# An antibody Fv against a bacterial STAS domain-containing protein

Target, a bacterial STAS domain-containing protein (possibly one domain of it): MQIVKIKQDMDAAAMASMKSEFEVLAASPKGIRLDLEKVEFIDSSGVGGIVFLFKRLRERSLDLSLINVDGQPLRLMQELRLGFLIKDIGGDLA

Starting Fv: VH: QVQLQQSGAELMKPGASVKISCKATGYTPTISGFAWVKQRPGHGLEWIGEIFPELGKINYNEKFKGKATFTADTSSNTAYMQLSSLTSEDSAVYYCARWDIDLQAFDYWGQGTTLTVSS VL: DIQMTQTTSSLSASLGDRVTISCRASQDIFLFLNWYQQKPDGTVKLLIYYADDLQSGVPSRFSGSGSGTDYSLTISNLEQEDIATYFCQQVLMLPLTFGGGTKLEIK

Computed backbone of the complex, before any changes:
Amino acid sequence: MQIVKIKQDMDAAAMASMKSEFEVLAASPKGIRLDLEKVEFIDSSGVGGIVFLFKRLRERSLDLSLINVDGQPLRLMQELRLGFLIKDIGGDLA
Amino acid sequence: QVQLQQSGAELMKPGASVKISCKATGYTPTISGFAWVKQRPGHGLEWIGEIFPELGKINYNEKFKGKATFTADTSSNTAYMQLSSLTSEDSAVYYCARWDIDLQAFDYWGQGTTLTVSS
Amino acid sequence: DIQMTQTTSSLSASLGDRVTISCRASQDIFLFLNWYQQKPDGTVKLLIYYADDLQSGVPSRFSGSGSGTDYSLTISNLEQEDIATYFCQQVLMLPLTFGGGTKLEIK
């Protein structure tokens, strides 16, 4: 399991700047856990990046998970039925 | 292999209520839920809602809130949908389907239950 | 709500043909798109999940593709048992919604 801390919000500009990093993570030999402690906002570009990574890892039988999800990112993930990716919430994602 | 067995066809009068069952058999090693889907000719498939018995969660399509009520019996792996105040618009085939969290899909479907509401 | 549109309601093809069924979402659904097969007897099966992942036990002549708002199901080398109605479904947000279906018939 490789833990990767995301250091900025996940909007179109940020995702463009992190494109190469996400491509490297998609080729990782380990499951990936994204730490969203510093992420206060995610838009559709950020969701797209998370889904890209999830699908590429799943094709290789590896897991993606998210930790320290709070605020707007947490509300968005729950609205979009992406809560199954979130770890470290006392078991209840509702 | 998982199988979903639904209760048999129902012929009902307007104003009545009906309860349709969906029993799951087979091994289910992951958290999963039961969903209900309505199919009428010319109206396609409509998702009525879902119940996750082990999580204690129910989500209704707002369109069916007040019409459909979901319950489940975890000891028998059986889900139920009650339809109330029946009208001819409730005449349809009703499916239950298993939601697989890992797939994010309905990986198994029941055989369907035909409901006919006639005056 | 996310609307799912299958503009072709009925499609006729010959055995051995390659057919493509289209599905469009009213907004980006990020590959959270499933395909189901409903046989004439009412039996429903999952074919494809996550836009292009083949469900266990489904023949490899079925494939899915697409992204964003535009998705497709392709059946190569059409066989008699492929006579069915095919539905797409978005699973990104509630309420879960299906396309109107595409009925496949053999000429």
């Amino acid at each position: 399991m490789q833990i990767v801390k995301i250091k900025q919000d996940m909007d179109a500009a940020a995702m463009a700047s992190m494109k190469s990093e996400f491509e490297v993570l998609a080729a990782s030999p380990k499951g990936i856990r994204l730490d969203l402690e510093k992420v206060e906002f995610i838009d559709s570009s950020g969701v797209g990046g998370i889904v890209f990574l999830f699908k590429r890892l799943r094709e290789r039988s590896l897991d993606l998970s998210l930790i320290n999800v709070d605020g707007q990112p947490l509300r968005l993930m729950q609205e979009l039925r992406l809560g199954f990716l979130i770890k470290d919430i006392g078991g209840d994602l509702a | 292999q998982v199988q979903l067995q639904q209760s048999g066809a129902e012929l009902m009068k307007p104003g009545a209520s009906v309860k349709i069952s969906c029993k799951a058999t087979g091994y289910t090693p992951t958290i999963s839920g039961f969903a209900w889907v309505k199919q009428r000719p010319g109206h396609g498939l409509e998702w009525i809602g879902e119940i996750f018995p082990e999580l204690g969660k129910i989500n209704y399509n707002e369109k069916f809130k007040g019409k459909a009520t979901f319950t489940a019996d975890t000891s028998s792996n059986t889900a139920y949908m009650q339809l109330s105040s029946l009208t001819s618009e409730d005449s349809a085939v009703y499916y239950c389907a298993r939601w697989d969290i890992d797939l994010q899909a309905f990986d198994y479907w029941g055989q369907g239950t035909t409901l006919t509401v006639s005056s | 709500d996310i609307q799912m549109t299958q503009t072709t309601s009925s499609l006729s093809a010959s055995l051995g043909d390659r057919v493509t069924i289209s599905c469009r979402a009213s907004q980006d659904i990020f590959l959270f798109l499933n395909w189901y097969q409903q046989k004439p007897d009412g039996t429903v099966k999952l074919l494809i999940y996550y836009a292009d992942d083949l469900q266990s036990g489904v023949p490899s002549r079925f494939s899915g593709s697409g992204s964003g708002t535009d998705y497709s199901l392709t059946i190569s080398n059409l066989e008699q048992e492929d006579i069915a109605t095919y539905f797409c479904q978005q699973v990104l947000m509630l309420p879960l919604t299906f396309g109107g279906g595409t009925k496949l018939e053999i000429k």

The site is largely helical. Target Ser44, Val47, Gly48 and Val51 form an uncharged patch, followed by Phe54 and the basic pair Lys55 and Arg58. Another stretch presents Leu80, Leu82 and Phe84, while Arg81, Leu93 and Ala94 lie in loops.

Antibody residues carry the prefix VH or VL, and all others belong to the target. Numbering runs sequentially along each chain, not by an antibody scheme. Each variant is built on and compared with the reference, the best design so far. Both the complexes and their binding outcomes are computed, not measured.

## CDR-L1 and CDR-L3

What does VL F30Y do to the starting design?

Prediction: The variant ranks far worse. VL Phe30, in CDR-L1, lies against Ser44, Val47, Gly48 and Val51, where glycine's lack of a side chain can let a flat ring approach the helix. Tyrosine adds a hydroxyl that may be hard to accommodate there, but the variant has no reliable pose in which to check this.

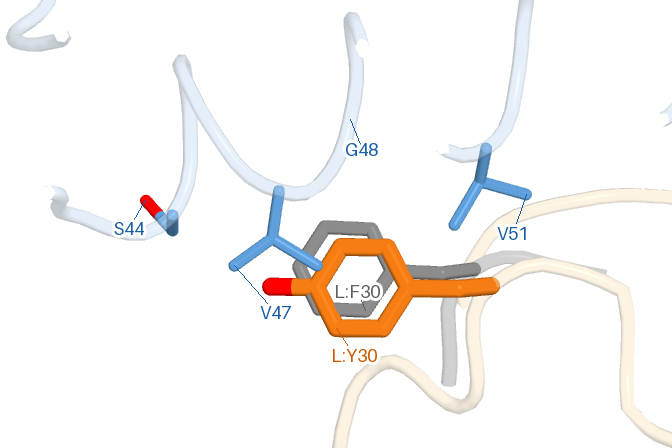
VL F30Y beside Ser44, Val47, Gly48 and Val51, with the old side chain gray, the new one orange and target residues blue, as in all close-ups. Each close-up shows one of several predicted models, with close polar atoms joined by dashes; some don't hold up in repeat predictions, and the text doesn't count them.

How does VL F30L fare?

Prediction: It scores far below the reference. Leucine is nonpolar but smaller and branched, so it plausibly covers the same patch less well than a ring. Its own contacts cannot be placed with confidence.

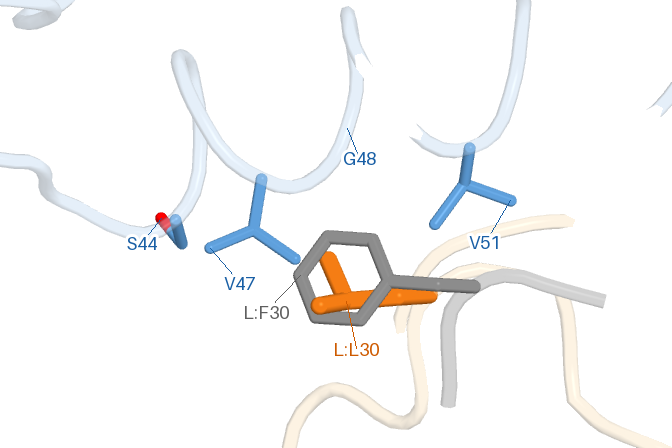
VL F30L with Ser44, Val47, Gly48 and Val51.

What if VL F30L is combined with VL L94F?

Prediction: The pair is predicted to be strongly deleterious. VL Leu94, in CDR-L3, rests against Arg81, and no dependable binding mode emerges once both residues change. Since VL F30L alone does comparable damage, this says little about phenylalanine at VL 94.

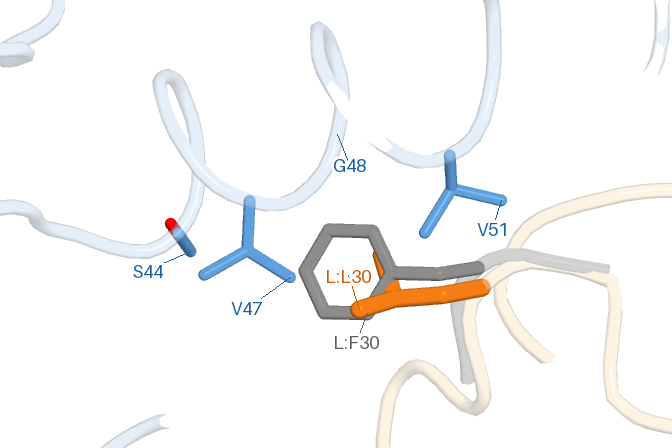
VL F30L, from the double mutant, with Ser44, Val47, Gly48 and Val51.

What follows from VH W99F together with VL L94Y?

Prediction: Predicted affinity increases, and this variant becomes the reference. VL Tyr94 packs against Arg81 as leucine did and adds a hydrogen bond to it. VH 99, in CDR-H3, only grazes Arg81 with either ring. Arg81 loses its salt bridge to VH Glu50 but gains hydrogen bonds from VH Gln104 and the VL Val91 backbone. This rearranged network may suit the arginine better, though neither mutation can be credited separately.

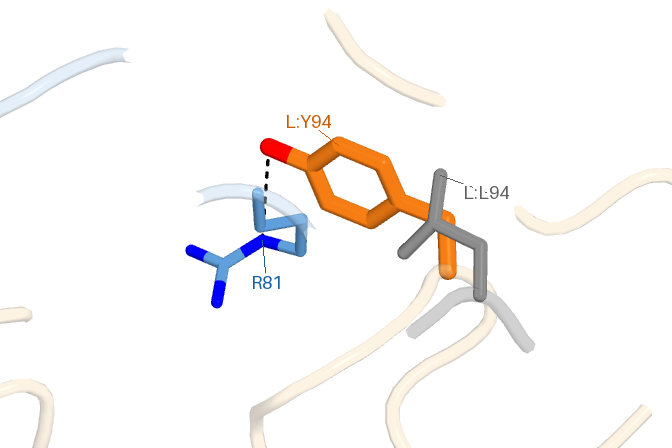
VL L94Y with Arg81.

## The charged residues of CDR-L2

What is the effect of VL D52Y?

Prediction: The variant is predicted to bind much worse. VL Asp52 forms a salt bridge with Lys55, which a bulky, neutral tyrosine cannot reproduce. The new pose is uncertain, so the lost charge pair is a likely cause rather than a demonstrated one.

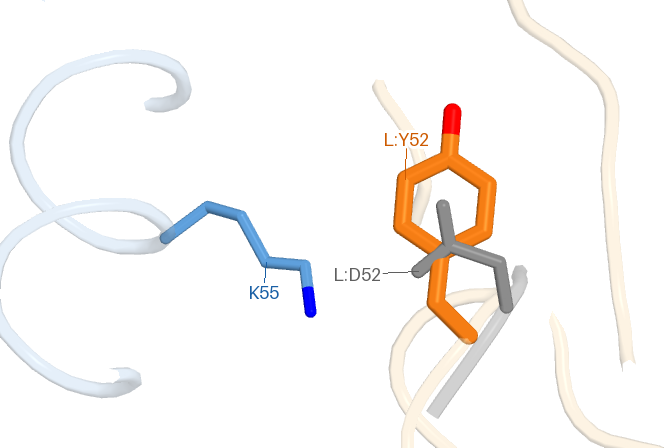
VL D52Y with Lys55.

How do VH Q104N and VL D52R behave together?

Prediction: They rank far worse than the reference. VH Gln104, in CDR-H3, hydrogen bonds to Arg81 and leans on Phe84, and the shorter asparagine may not reach them. Arginine at VL 52 would meet Lys55 with a like charge. Either could be responsible, and the complex is too uncertain to tell.

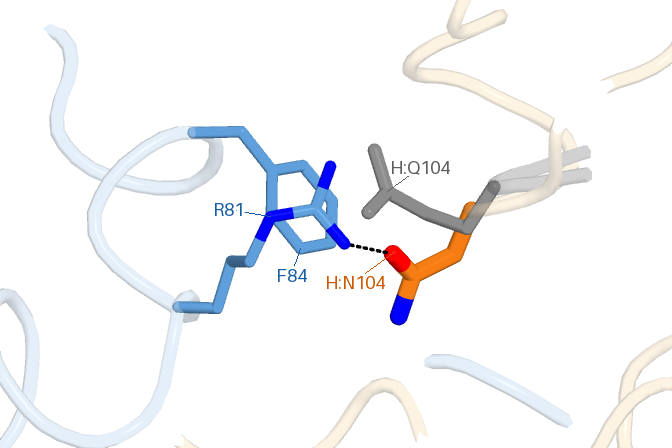
VH Q104N with Arg81 and Phe84.

What happens with VL D53E?

Prediction: This mutation is predicted to be beneficial and joins the reference. VL Asp53 forms salt bridges with Lys55 and Arg58 but also sits near the negative Glu59. Glutamate keeps both bridges without that close approach, suggesting that its extra methylene places the charge more comfortably.

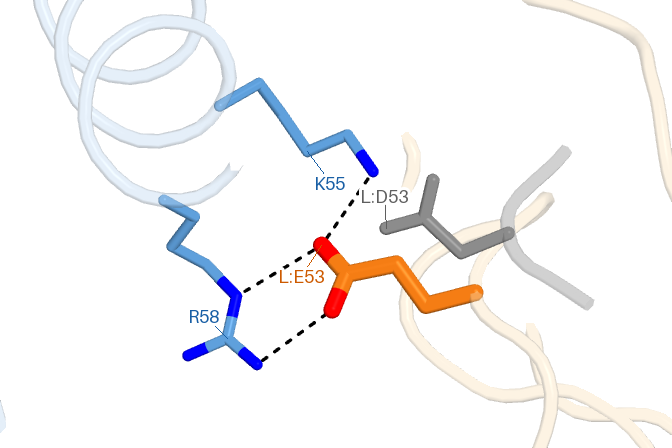
VL D53E with Lys55 and Arg58.

## The heavy-chain loops and CDR-L1

Where does VH F52Y rank?

Prediction: It ranks about level with the reference and is not kept. VH Phe52, in CDR-H2, packs against Leu93, whereas tyrosine merely brushes Arg81. The Leu93 contact from this position therefore seems to contribute little.

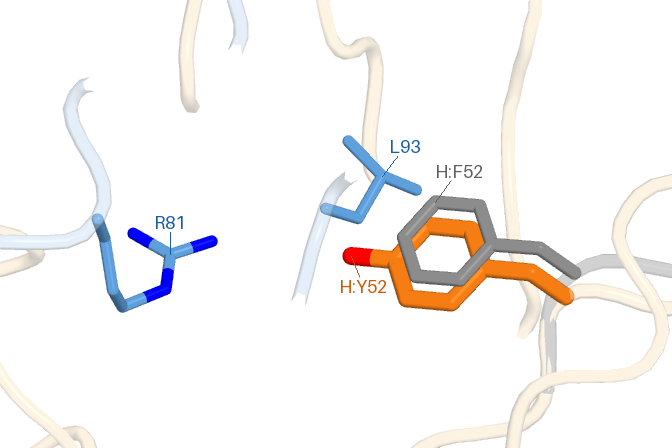
VH F52Y with Arg81 and Leu93.

What comes of pairing VH D102N with VL L31R?

Prediction: Predicted affinity decreases sharply. In the reference, VL Leu31 of CDR-L1 lies against Val51 and Lys55, while VH Asp102 of CDR-H3 makes only marginal contact with Arg58. Both mutations make the antibody more positive near basic residues, so repulsion is plausible. Without a trustworthy pose or the single mutants, their shares remain unknown.

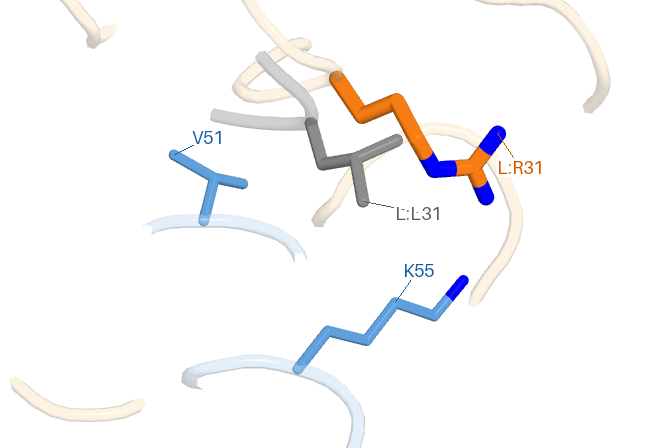
VL L31R with Val51 and Lys55.

What about VH I101M?

Prediction: The mutation is predicted to be neutral, so isoleucine stays. VH Ile101, in CDR-H3, touches Phe84 in the starting design and Leu93 in the current reference. The more flexible methionine holds no lasting target contact, which suggests that this position carries little of the interface.

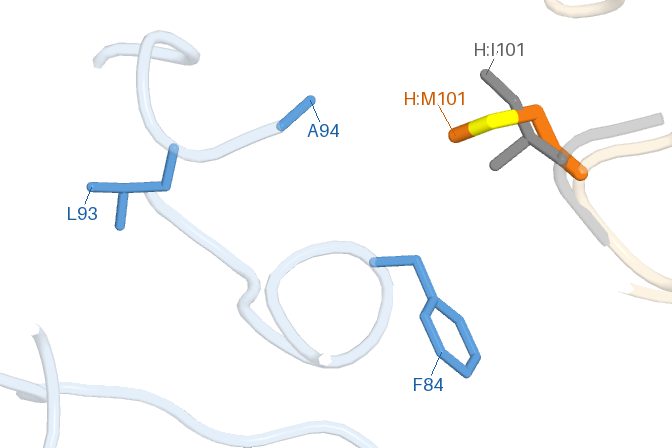
VH I101M with Phe84, Leu93 and Ala94.

How does VL F30Y fare in the current reference?

Prediction: It scores far below the reference here too. This time the contacts can be read: VL Tyr30 still covers Val47, Gly48 and Val51 but leaves Ser44, and the backbone hydrogen bond from VL Tyr50 to Lys55 disappears. The hydroxyl may shift the ring and disturb the neighboring loop. Together with the leucine result, this points to a close fit for phenylalanine.

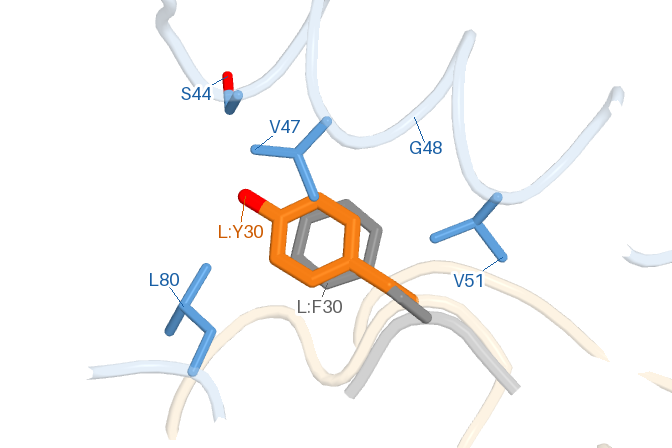
VL F30Y with Ser44, Val47, Gly48, Val51 and Leu80.

## Around Phe54, Arg58 and Phe84

What does VL Y50I do?

Prediction: The variant is predicted to bind better and becomes the reference. Like the tyrosine, VL Ile50 in CDR-L2 packs against Phe54, Lys55 and Arg58 and makes a backbone hydrogen bond to Lys55. The differences lie elsewhere: VL Phe32 gains contact with Phe54 and the VH Asp102 backbone bonds to Arg58, while VH Gln104 loses its hydrogen bond to Arg81. A smaller side chain may let neighboring loops settle closer to the helix.

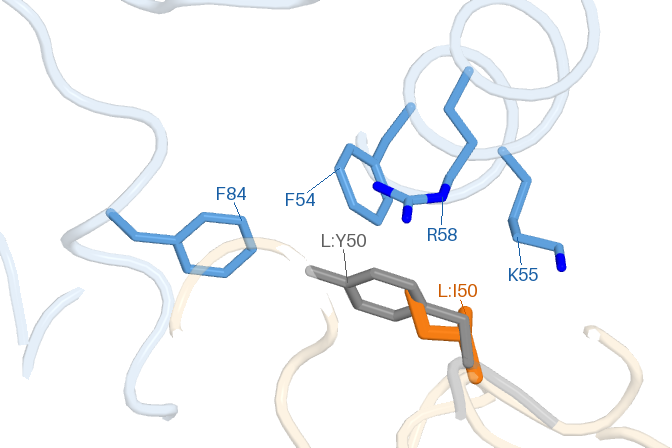
VL Y50I with Phe54, Lys55, Arg58 and Phe84.

How does VH D102Y compare?

Prediction: It ranks worse. The backbone hydrogen bond to Arg58 survives, and VH Phe52 gains contact with Leu93, so the contacts do not explain the drop. Losing a negative charge near Arg58 is one possibility.

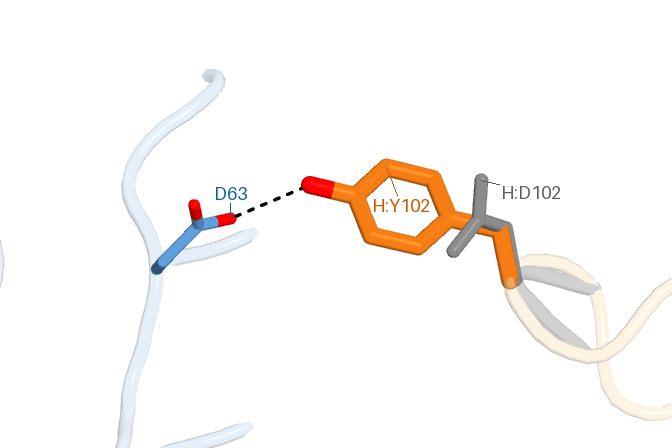
VH D102Y with Asp63.

What is the outcome of VH Q104I?

Prediction: The mutation is predicted to be highly deleterious. VH Gln104 rests on Phe84, yet the more hydrophobic isoleucine yields no convincing pose. The Arg81 hydrogen bond is already absent from this reference, so its loss is not the explanation. Glutamine's long, unbranched stem and polar tip may fit where a side chain that branches near the backbone cannot.

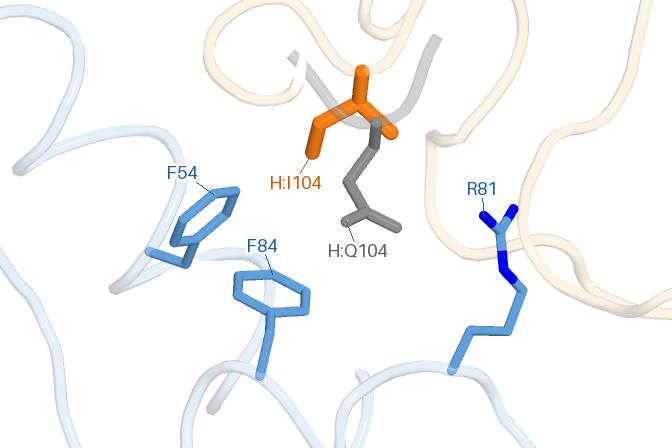
VH Q104I with Phe54, Arg81 and Phe84.

What do VH D102G and VL L96Q do together?

Prediction: The pair scores far below the reference. VH Gly102 retains the backbone bond to Arg58, but VL Gln96, in CDR-L3, scarcely reaches Arg81, against which leucine packs. VL Glu53 loses its salt bridge and packing with Arg58 and comes close to Glu59, and the VL Ile50 backbone lets go of Lys55. Hydrogen bonds gained from VH Gln104 to Arg81 and from VL Tyr94 to the Ala94 backbone evidently do not compensate. The damage cannot be assigned to either mutation alone.

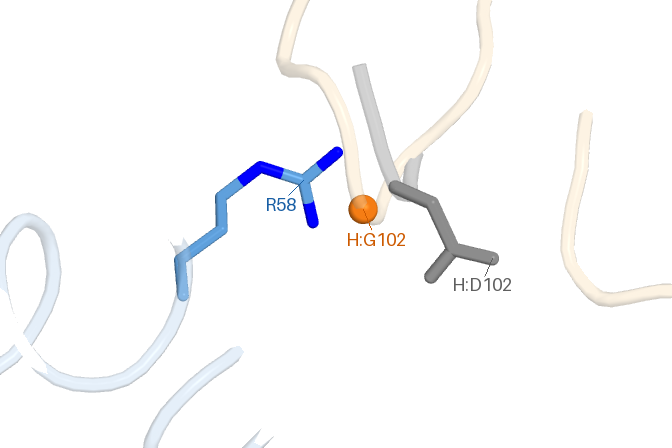
VH D102G with Arg58.

## The whole interface

The best design carries VH W99F with VL Y50I, D53E and L94Y. It ranks far better than the starting design, and its interface is modeled with confidence.

Final Fv: VH: QVQLQQSGAELMKPGASVKISCKATGYTPTISGFAWVKQRPGHGLEWIGEIFPELGKINYNEKFKGKATFTADTSSNTAYMQLSSLTSEDSAVYYCARFDIDLQAFDYWGQGTTLTVSS VL: DIQMTQTTSSLSASLGDRVTISCRASQDIFLFLNWYQQKPDGTVKLLIYIADELQSGVPSRFSGSGSGTDYSLTISNLEQEDIATYFCQQVLMYPLTFGGGTKLEIK

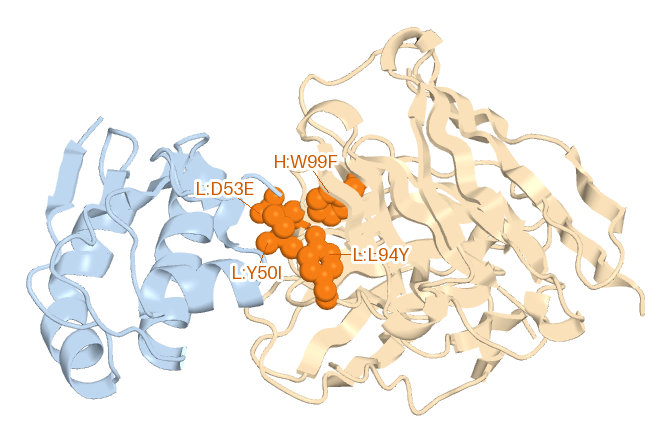
The final complex, with the target pale blue, the Fv pale orange and side chains that differ from the start as orange spheres.

The predictions favor an interface carried mostly by the light chain. On the patch around Gly48 they favor phenylalanine at VL 30, and disfavor both an added hydroxyl and a smaller aliphatic side chain. Nonpolar packing continues through VL Leu31 on Val51 and Lys55, VL Phe32 on Val51, Phe54, Leu82 and Phe84, and VL Leu92 and VL Met93 on Leu80, although none of these is varied alone.

At Lys55 and Arg58, the models prefer acidic partners, aspartate at VL 52 and glutamate at VL 53, with isoleucine rather than tyrosine at VL 50. Variants that remove negative charge or add positive charge here all rank lower, and a carboxylate close to Glu59 appears best avoided.

Around Arg81, the favored arrangement combines packing from VL Tyr94 and VL Leu96 with hydrogen bonds from VL Tyr94 and the VL Val91 backbone, in a design that also has phenylalanine at VH 99. In the heavy chain, the predictions favor keeping VH Gln104 against Phe84 and VH Asp102 near Arg58, while VH 52 and VH 101 tolerate the conservative changes tried without a predicted gain.